# Mutating a minibinder against a Neisseria phage associated protein

The target was a phage associated protein from Neisseria.

Target sequence: METEYVYHDAVLLKAALAGRVFSLNVWLYPVYYPGGKEVRFEFEGCTDVSVFEHWLRQYAAVCVEDGDDECGLRVEGLAITGREGGLFTARFACDYLPVLRFNFSVLRETV

Starting minibinder: GSPFEEFVEFIRKQKDLSEEDKELLIRFILWFIGNAANNPELKKYKDIYAVSKEELRRVDRAFKAVKDPRKLRKLMLKIKREAKQ

Predicted structure:
């Protein structure tokens, strides 16, 4: 599965995990998308949520302060590949954060 | 100041940008406001401050030379959100 947009140089706004749904809000690079385009991803059916634990601690340390939920870090990339059993693997790379790899069953994109 | 005024001051303080690149980035943000805006008065900026594909390549290179790029990105996001009001 390929994503619809170019995510190199996008801006990470927010990330969250709720149950088995990992969500990302990104703002696409305005040089590529004039007028600004925000995309929300919901990765549903995450099979092993423990993989998010370290990443979310680093995300909170770098991006989240009391009362400030705008991150502002540069997204290096987001790649999604298919696997057996109707699952997909995502690789999310963002400056100052470890590379995040996780498996999920459904991707929803909202603009 | 407004986020736009903060952006202009931020760009003007950049030591490693030429004056031409600073002026281009300021024109880019006005064009960007025009593209983002719902307000008809601001939408005129899309034509008044038009930026060509060739100029966008220069904008891209200039943005990569900016110091404190996280602050740049946050200022631009604020500008976008104000333009959409």
């Amino acid at each position: 599965m390929e994503t619809e947009y170019v995510y190199h140089d996008a801006v990470l706004l927010k990330a969250a995990l709720a149950g088995r749904v990992f969500s990302l809000n990104v703002w696409l690079y305005p040089v590529y998308y004039p007028g600004g385009k925000e995309v929300r991803f919901e990765f549903e059916g995450c099979t092993d949520v423990s993989v998010f634990e370290h990443w979310l601690r680093q995300y909170a340390a770098v991006c989240v302060e009391d009362g400030d939920d705008e991150c502002g870090l540069r997204v290096e990339g987001l790649a999604i590949t298919g696997r057996e059993g109707g699952l997909f693997t995502a690789r999310f790379a963002c400056d100052y954060l470890p590379v995040l790899r996780f498996n999920f069953s459904v991707l929803r994109e909202t603009v | 100041g407004s986020p736009f005024e903060e952006f202009v001051e931020f760009i003007r303080k950049q030591k490693d940008l030429s004056e031409e690149d600073k002026e281009l980035l300021i024109r880019f943000i006005l064009w960007f406001i025009g593209n983002a805006a719902n307000n008809p008065e601001l939408k005129k900026y899309k034509d008044i401050y038009a930026v060509s594909k060739e100029e966008l390549r220069r904008v891209d290179r200039a943005f990569k030379a900016v110091k404190d790029p996280r602050k740049l990105r946050k200022l631009m996001l604020k500008i976008k959100r104000e333009a959409k009001q």

All structures and changes in binding described here were computed, and none was tested by experiment.

## 1. Leu56Asp

Leu56Asp, in binder helix 4, sharply decreased predicted affinity. The leucine had only grazed target Val31, yet the mutant could not be placed reliably on the target. A carboxylate may have been costly in these nonpolar surroundings.

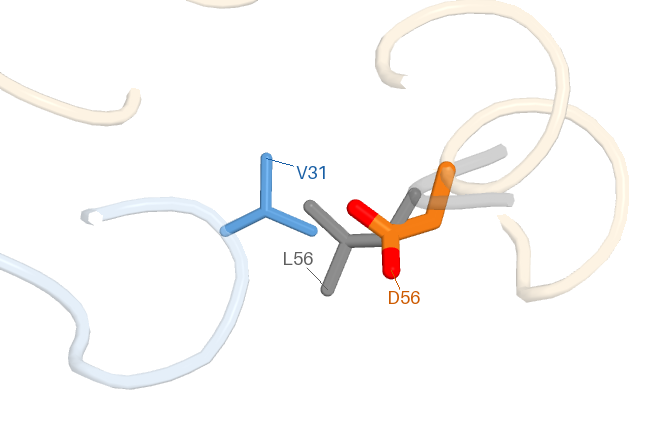
Leu56Asp beside target Val31, with the old side chain in gray, the new one in orange and the target in blue. Each close-up shows one of several predicted models, with close polar atoms joined by dashes; some don't hold up in repeat predictions, and the text doesn't count them.

## 2. Ala36Gly and Met76Phe

Pairing Ala36Gly in helix 2 with Met76Phe in helix 5 ranked worse than the baseline, still the starting design. Phenylalanine preserved methionine's packing against target Trp27 and Pro30, but glycine, lacking alanine's methyl, scarcely reached target Gly35. Binder Arg81 also lost its salt bridge to target Glu38. Either mutation could have been responsible.

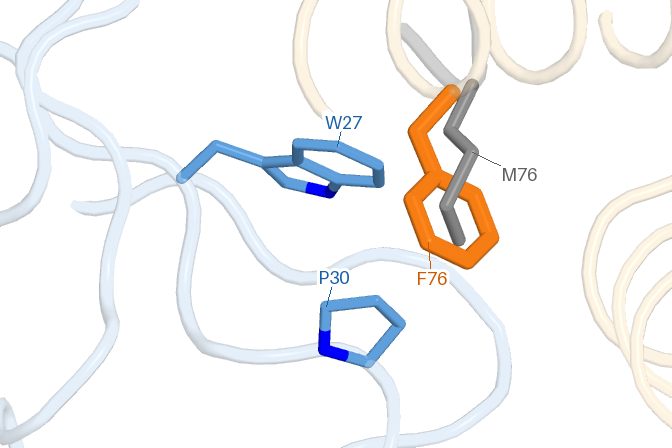
Met76Phe with target Trp27 and Pro30.

## 3. Lys74Tyr

Lys74Tyr, in helix 5, was expected to reduce affinity. A salt bridge to target Asp68 gave way to packing against target Cys71 and Gly72 and a hydrogen bond to the Cys71 backbone. Near this acidic stretch, positive charge was apparently worth more than the ring's contacts.

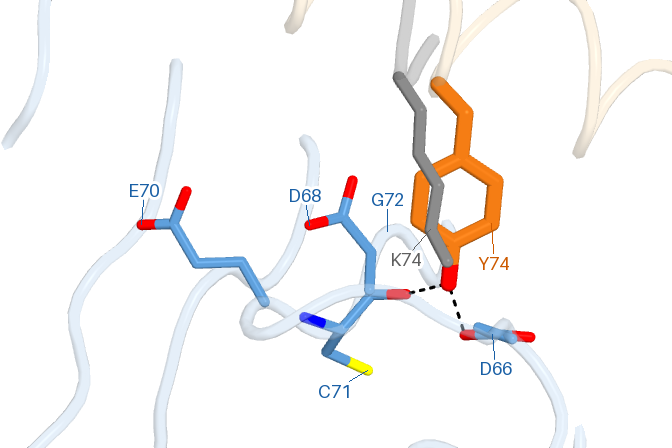
Lys74Tyr with target Asp68, Cys71 and Gly72.

## 4. Asn35Thr, Ala36Leu and Arg70His

With Asn35Thr and Ala36Leu in helix 2 and Arg70His in helix 5, predicted affinity decreased. Leucine still met target Gly35, but threonine gave up asparagine's contact with target Pro34. The arginine had hydrogen-bonded to the target backbone at Val62 and Cys71 and lain against Gly72 and Leu73; the shorter histidine kept only the Gly72 contact.

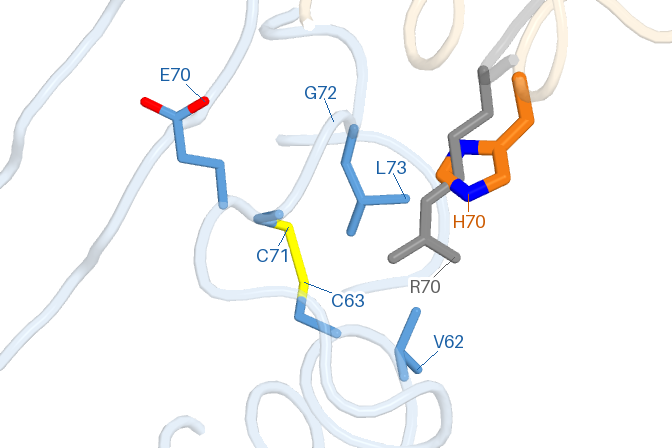
Arg70His with target Val62, Cys71, Gly72 and Leu73.

## 5. Asp60Leu, Met76His and Arg81Glu

The mutant carrying Asp60Leu in helix 4, Met76His and Arg81Glu ranked far worse and had no dependable bound model. Leucine could not replace aspartate's hydrogen bond to target Tyr29, and histidine was more polar than the methionine beside target Trp27. Glutamate reversed a helix 5 charge that had paired with target Glu38 and Glu70. Any of these could have contributed.

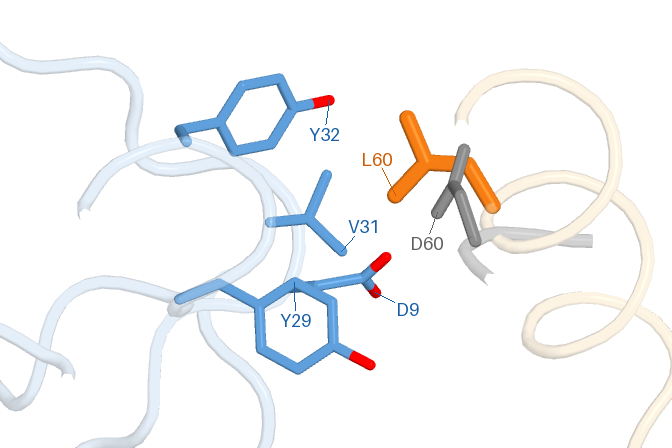
Asp60Leu with target Asp9 and Tyr29.

## 6. Arg70Trp and Arg81Lys

Together, Arg70Trp and Arg81Lys were expected to reduce affinity. Tryptophan packed against target Val62, Gly72 and Leu73, keeping the backbone hydrogen bond to Cys71 but not that to Val62. Lysine paired with target Asp69 and Glu70 instead of Glu38 and Glu70. The new contacts seemingly failed to offset those lost.

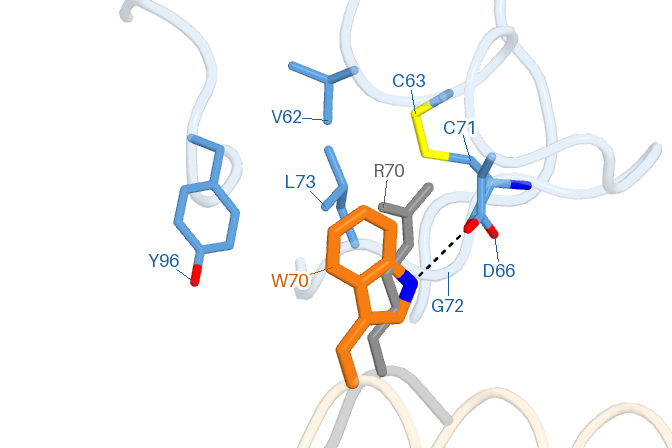
Arg70Trp with target Val62, Cys71, Gly72 and Leu73.

## 7. Lys74Arg, Met76Gly and Lys80Glu

Predicted affinity fell steeply with Lys74Arg, Met76Gly and Lys80Glu, all in helix 5, and the binder's placement became uncertain. Arginine conserved the charge, but glycine removed the side chain lying against target Trp27 and Pro30 and may have loosened the helix. Glutamate probably repelled target Glu38, the former partner of binder Lys80.

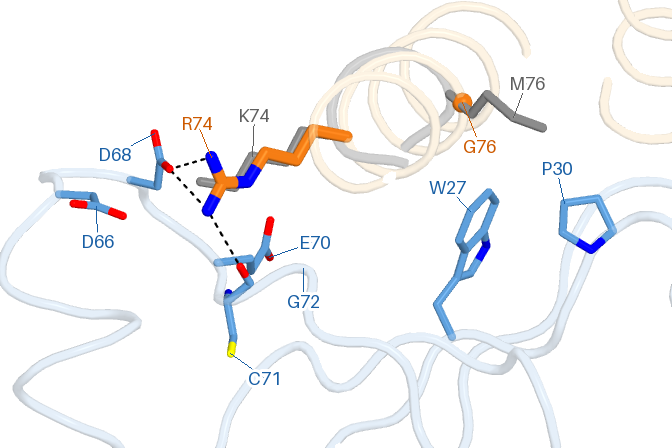
Lys74Arg and Met76Gly with target Trp27, Pro30 and Asp68.

## 8. Arg12Lys, Ile29Ala and Trp31Tyr

Arg12Lys in helix 1, with Ile29Ala and Trp31Tyr in helix 2, ranked better, and all three entered the baseline. Binder positions 12 and 29 had no persistent target contact before or after. Tyrosine rested on target Pro34 as tryptophan had, a common pairing of aromatic ring and proline, while binder Met76 lost contact with target Pro30. The contacts did not explain the gain.

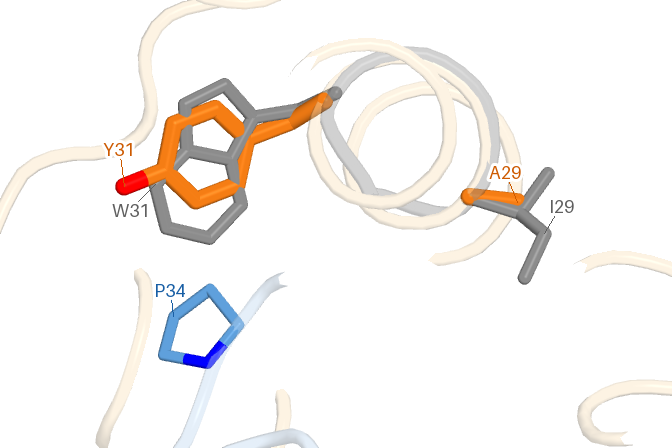
Trp31Tyr and Ile29Ala with target Pro34.

## 9. Phe28Met and Arg70Thr

Against the new baseline, Phe28Met in helix 2 plus Arg70Thr was expected to reduce affinity greatly. Phenylalanine had covered target Pro30 and Val31, whereas methionine only brushed Pro30. Threonine, probably too short, lost arginine's hydrogen bonds to the target backbone. Separate parts of the interface thus thinned at once.

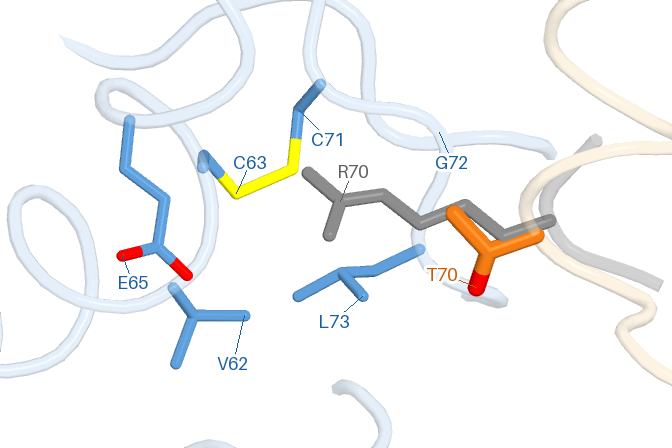
Arg70Thr with target Val62, Cys71, Gly72 and Leu73.

## 10. Tyr31Trp

The reversion Tyr31Trp ranked worse, so tyrosine stayed. Both rings packed against target Pro34, leaving the structural reason unclear. This mutant did isolate position 31, however, suggesting that tyrosine had contributed to the gain in mutant 8.

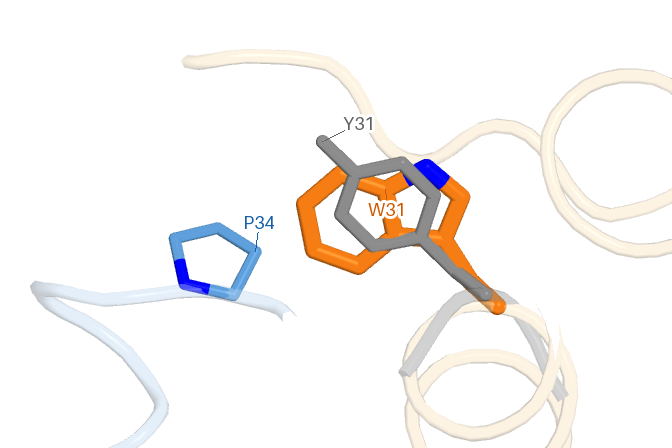
Tyr31Trp with target Pro34.

## 11. Asp47Glu

Asp47Glu, in helix 3, left predicted affinity essentially unchanged and was not kept. Neither side chain engaged the target consistently, so an extra methylene with the same charge presumably mattered little.

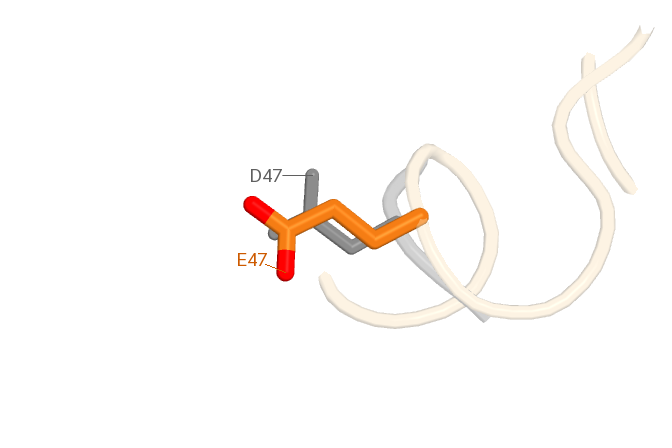
Asp47Glu, with no target residue near enough to show.

## 12. Leu56Phe, Lys64Glu and Arg70Ile

Combining Leu56Phe and Lys64Glu in helix 4 with Arg70Ile ranked far worse, and no reliable complex emerged. The lysine had formed a salt bridge with target Asp9, which glutamate would tend to repel. Isoleucine could not supply arginine's hydrogen bonds, and phenylalanine added bulk near target Val31. Their individual costs could not be separated.

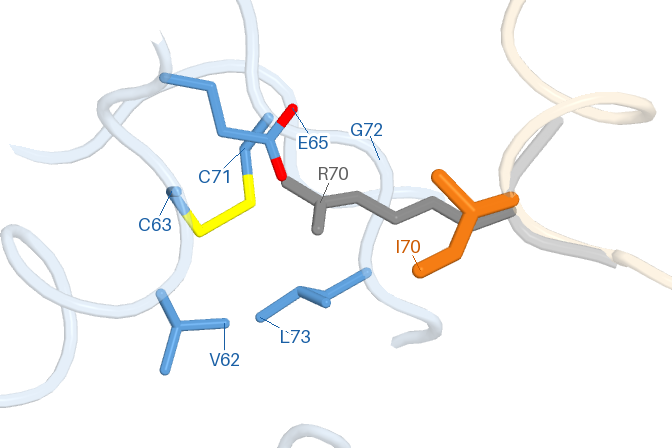
Arg70Ile with target Val62, Cys71 and Gly72.

## 13. Asp60Met

Asp60Met alone caused a large decrease in predicted affinity, leaving the binding mode unresolved. Although the aspartate sat near the like charge of target Asp9, it both packed against and hydrogen-bonded to target Tyr29. That interaction probably outweighed the repulsion, consistent with mutant 5.

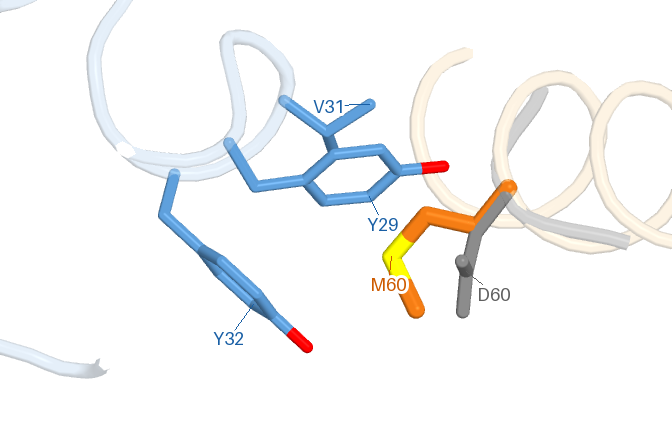
Asp60Met with target Tyr29, Val31 and Tyr32.

## 14. Phe32Met

Phe32Met, in helix 2, was expected to enhance affinity and joined the baseline. Phenylalanine had touched target Trp27, Pro30, Gly35 and Gly36; methionine retained only Trp27, and helix 5 also lost some packing. A flexible side chain may have fitted more comfortably, but the contacts alone did not account for the improvement.

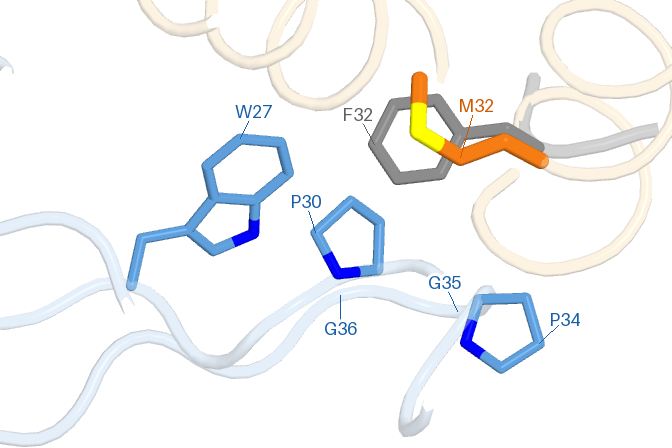
Phe32Met with target Trp27, Pro30, Gly35 and Gly36.

## 15. Lys64His and Lys80Trp

Predicted affinity increased with Lys64His and Lys80Trp, and both were carried forward. Histidine replaced the salt bridge to target Asp9 with a hydrogen bond. Tryptophan gave up the salt bridge to target Glu38, kept the packing against Trp27 and Gly36, and hydrogen-bonded to the Gly35 backbone. An indole may have suited this glycine-rich loop, where the backbone was accessible.

Elsewhere, binder Met32 reached target Pro30 and binder Lys74 paired with target Asp66, while binder Arg70 lost its hydrogen bond to target Val62. Neither mutation was tried alone, so the gain belonged to the pair.

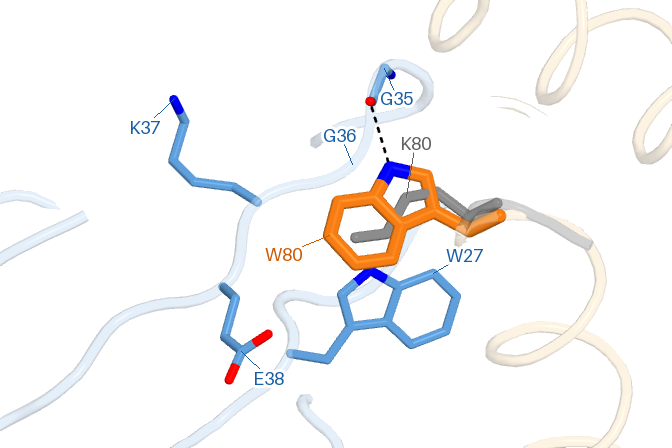
Lys80Trp with target Trp27, Gly35, Gly36 and Glu38.

## 16. Asp60Leu and Arg73Ser

Asp60Leu with Arg73Ser, in helix 5, ranked far worse than that baseline and yielded no trustworthy bound structure. The arginine had packed against target Val11 and Arg74, despite the latter's like charge, and hydrogen-bonded to the Gly72 backbone. Serine probably lacked that reach, although losing binder Asp60 could have sufficed, as in mutant 13.

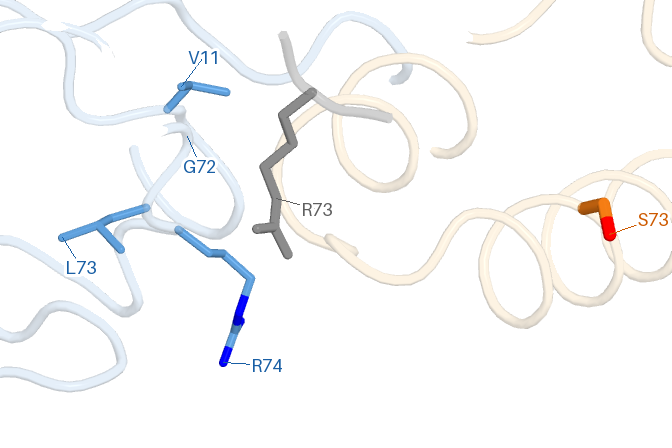
Arg73Ser, overlaid on the baseline's pose, with target Val11, Gly72 and Arg74.

## The final design and what the target wants

The best design was mutant 15, carrying Arg12Lys, Ile29Ala, Trp31Tyr, Phe32Met, Lys64His and Lys80Trp. It ranked far better than the start, with a confidently modeled interface.

Final sequence: GSPFEEFVEFIKKQKDLSEEDKELLIRFALYMIGNAANNPELKKYKDIYAVSKEELRRVDRAFHAVKDPRKLRKLMLKIWREAKQ

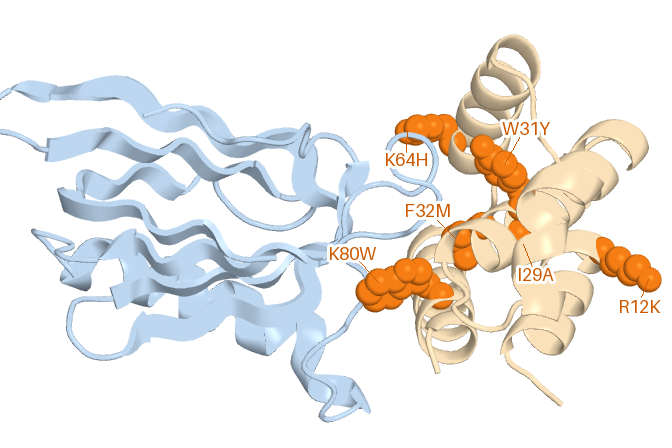
The final complex, with the target in pale blue, the binder in pale orange and side chains that differ from the start as orange spheres.

The predictions favored nonpolar and aromatic packing around target Trp27 and the loop following it. Binder Phe28, Leu56 and Phe63 met target Val31, while binder Met32, Met76, Leu77 and Trp80 gathered around target Trp27. Larger was not always better: tyrosine was preferred to tryptophan at binder position 31, and methionine to phenylalanine at 32.

Among polar contacts, the models favored binder Asp60 against target Tyr29, and binder His64 and Trp80, introduced together, as hydrogen-bond partners for target Asp9 and Gly35. Long arginines at binder positions 70 and 73 reached the target backbone at Cys71 and Gly72, while positive charges at 74 and 81 met target Asp66 and Glu70.

The clearest changes to avoid, by these predictions, were aspartate at binder position 56, a nonpolar residue at 60 and tyrosine at 74. Replacing Arg70 or Met76, or putting glutamate at 64, 80 or 81, was also disfavored, though each was tried only alongside other mutations.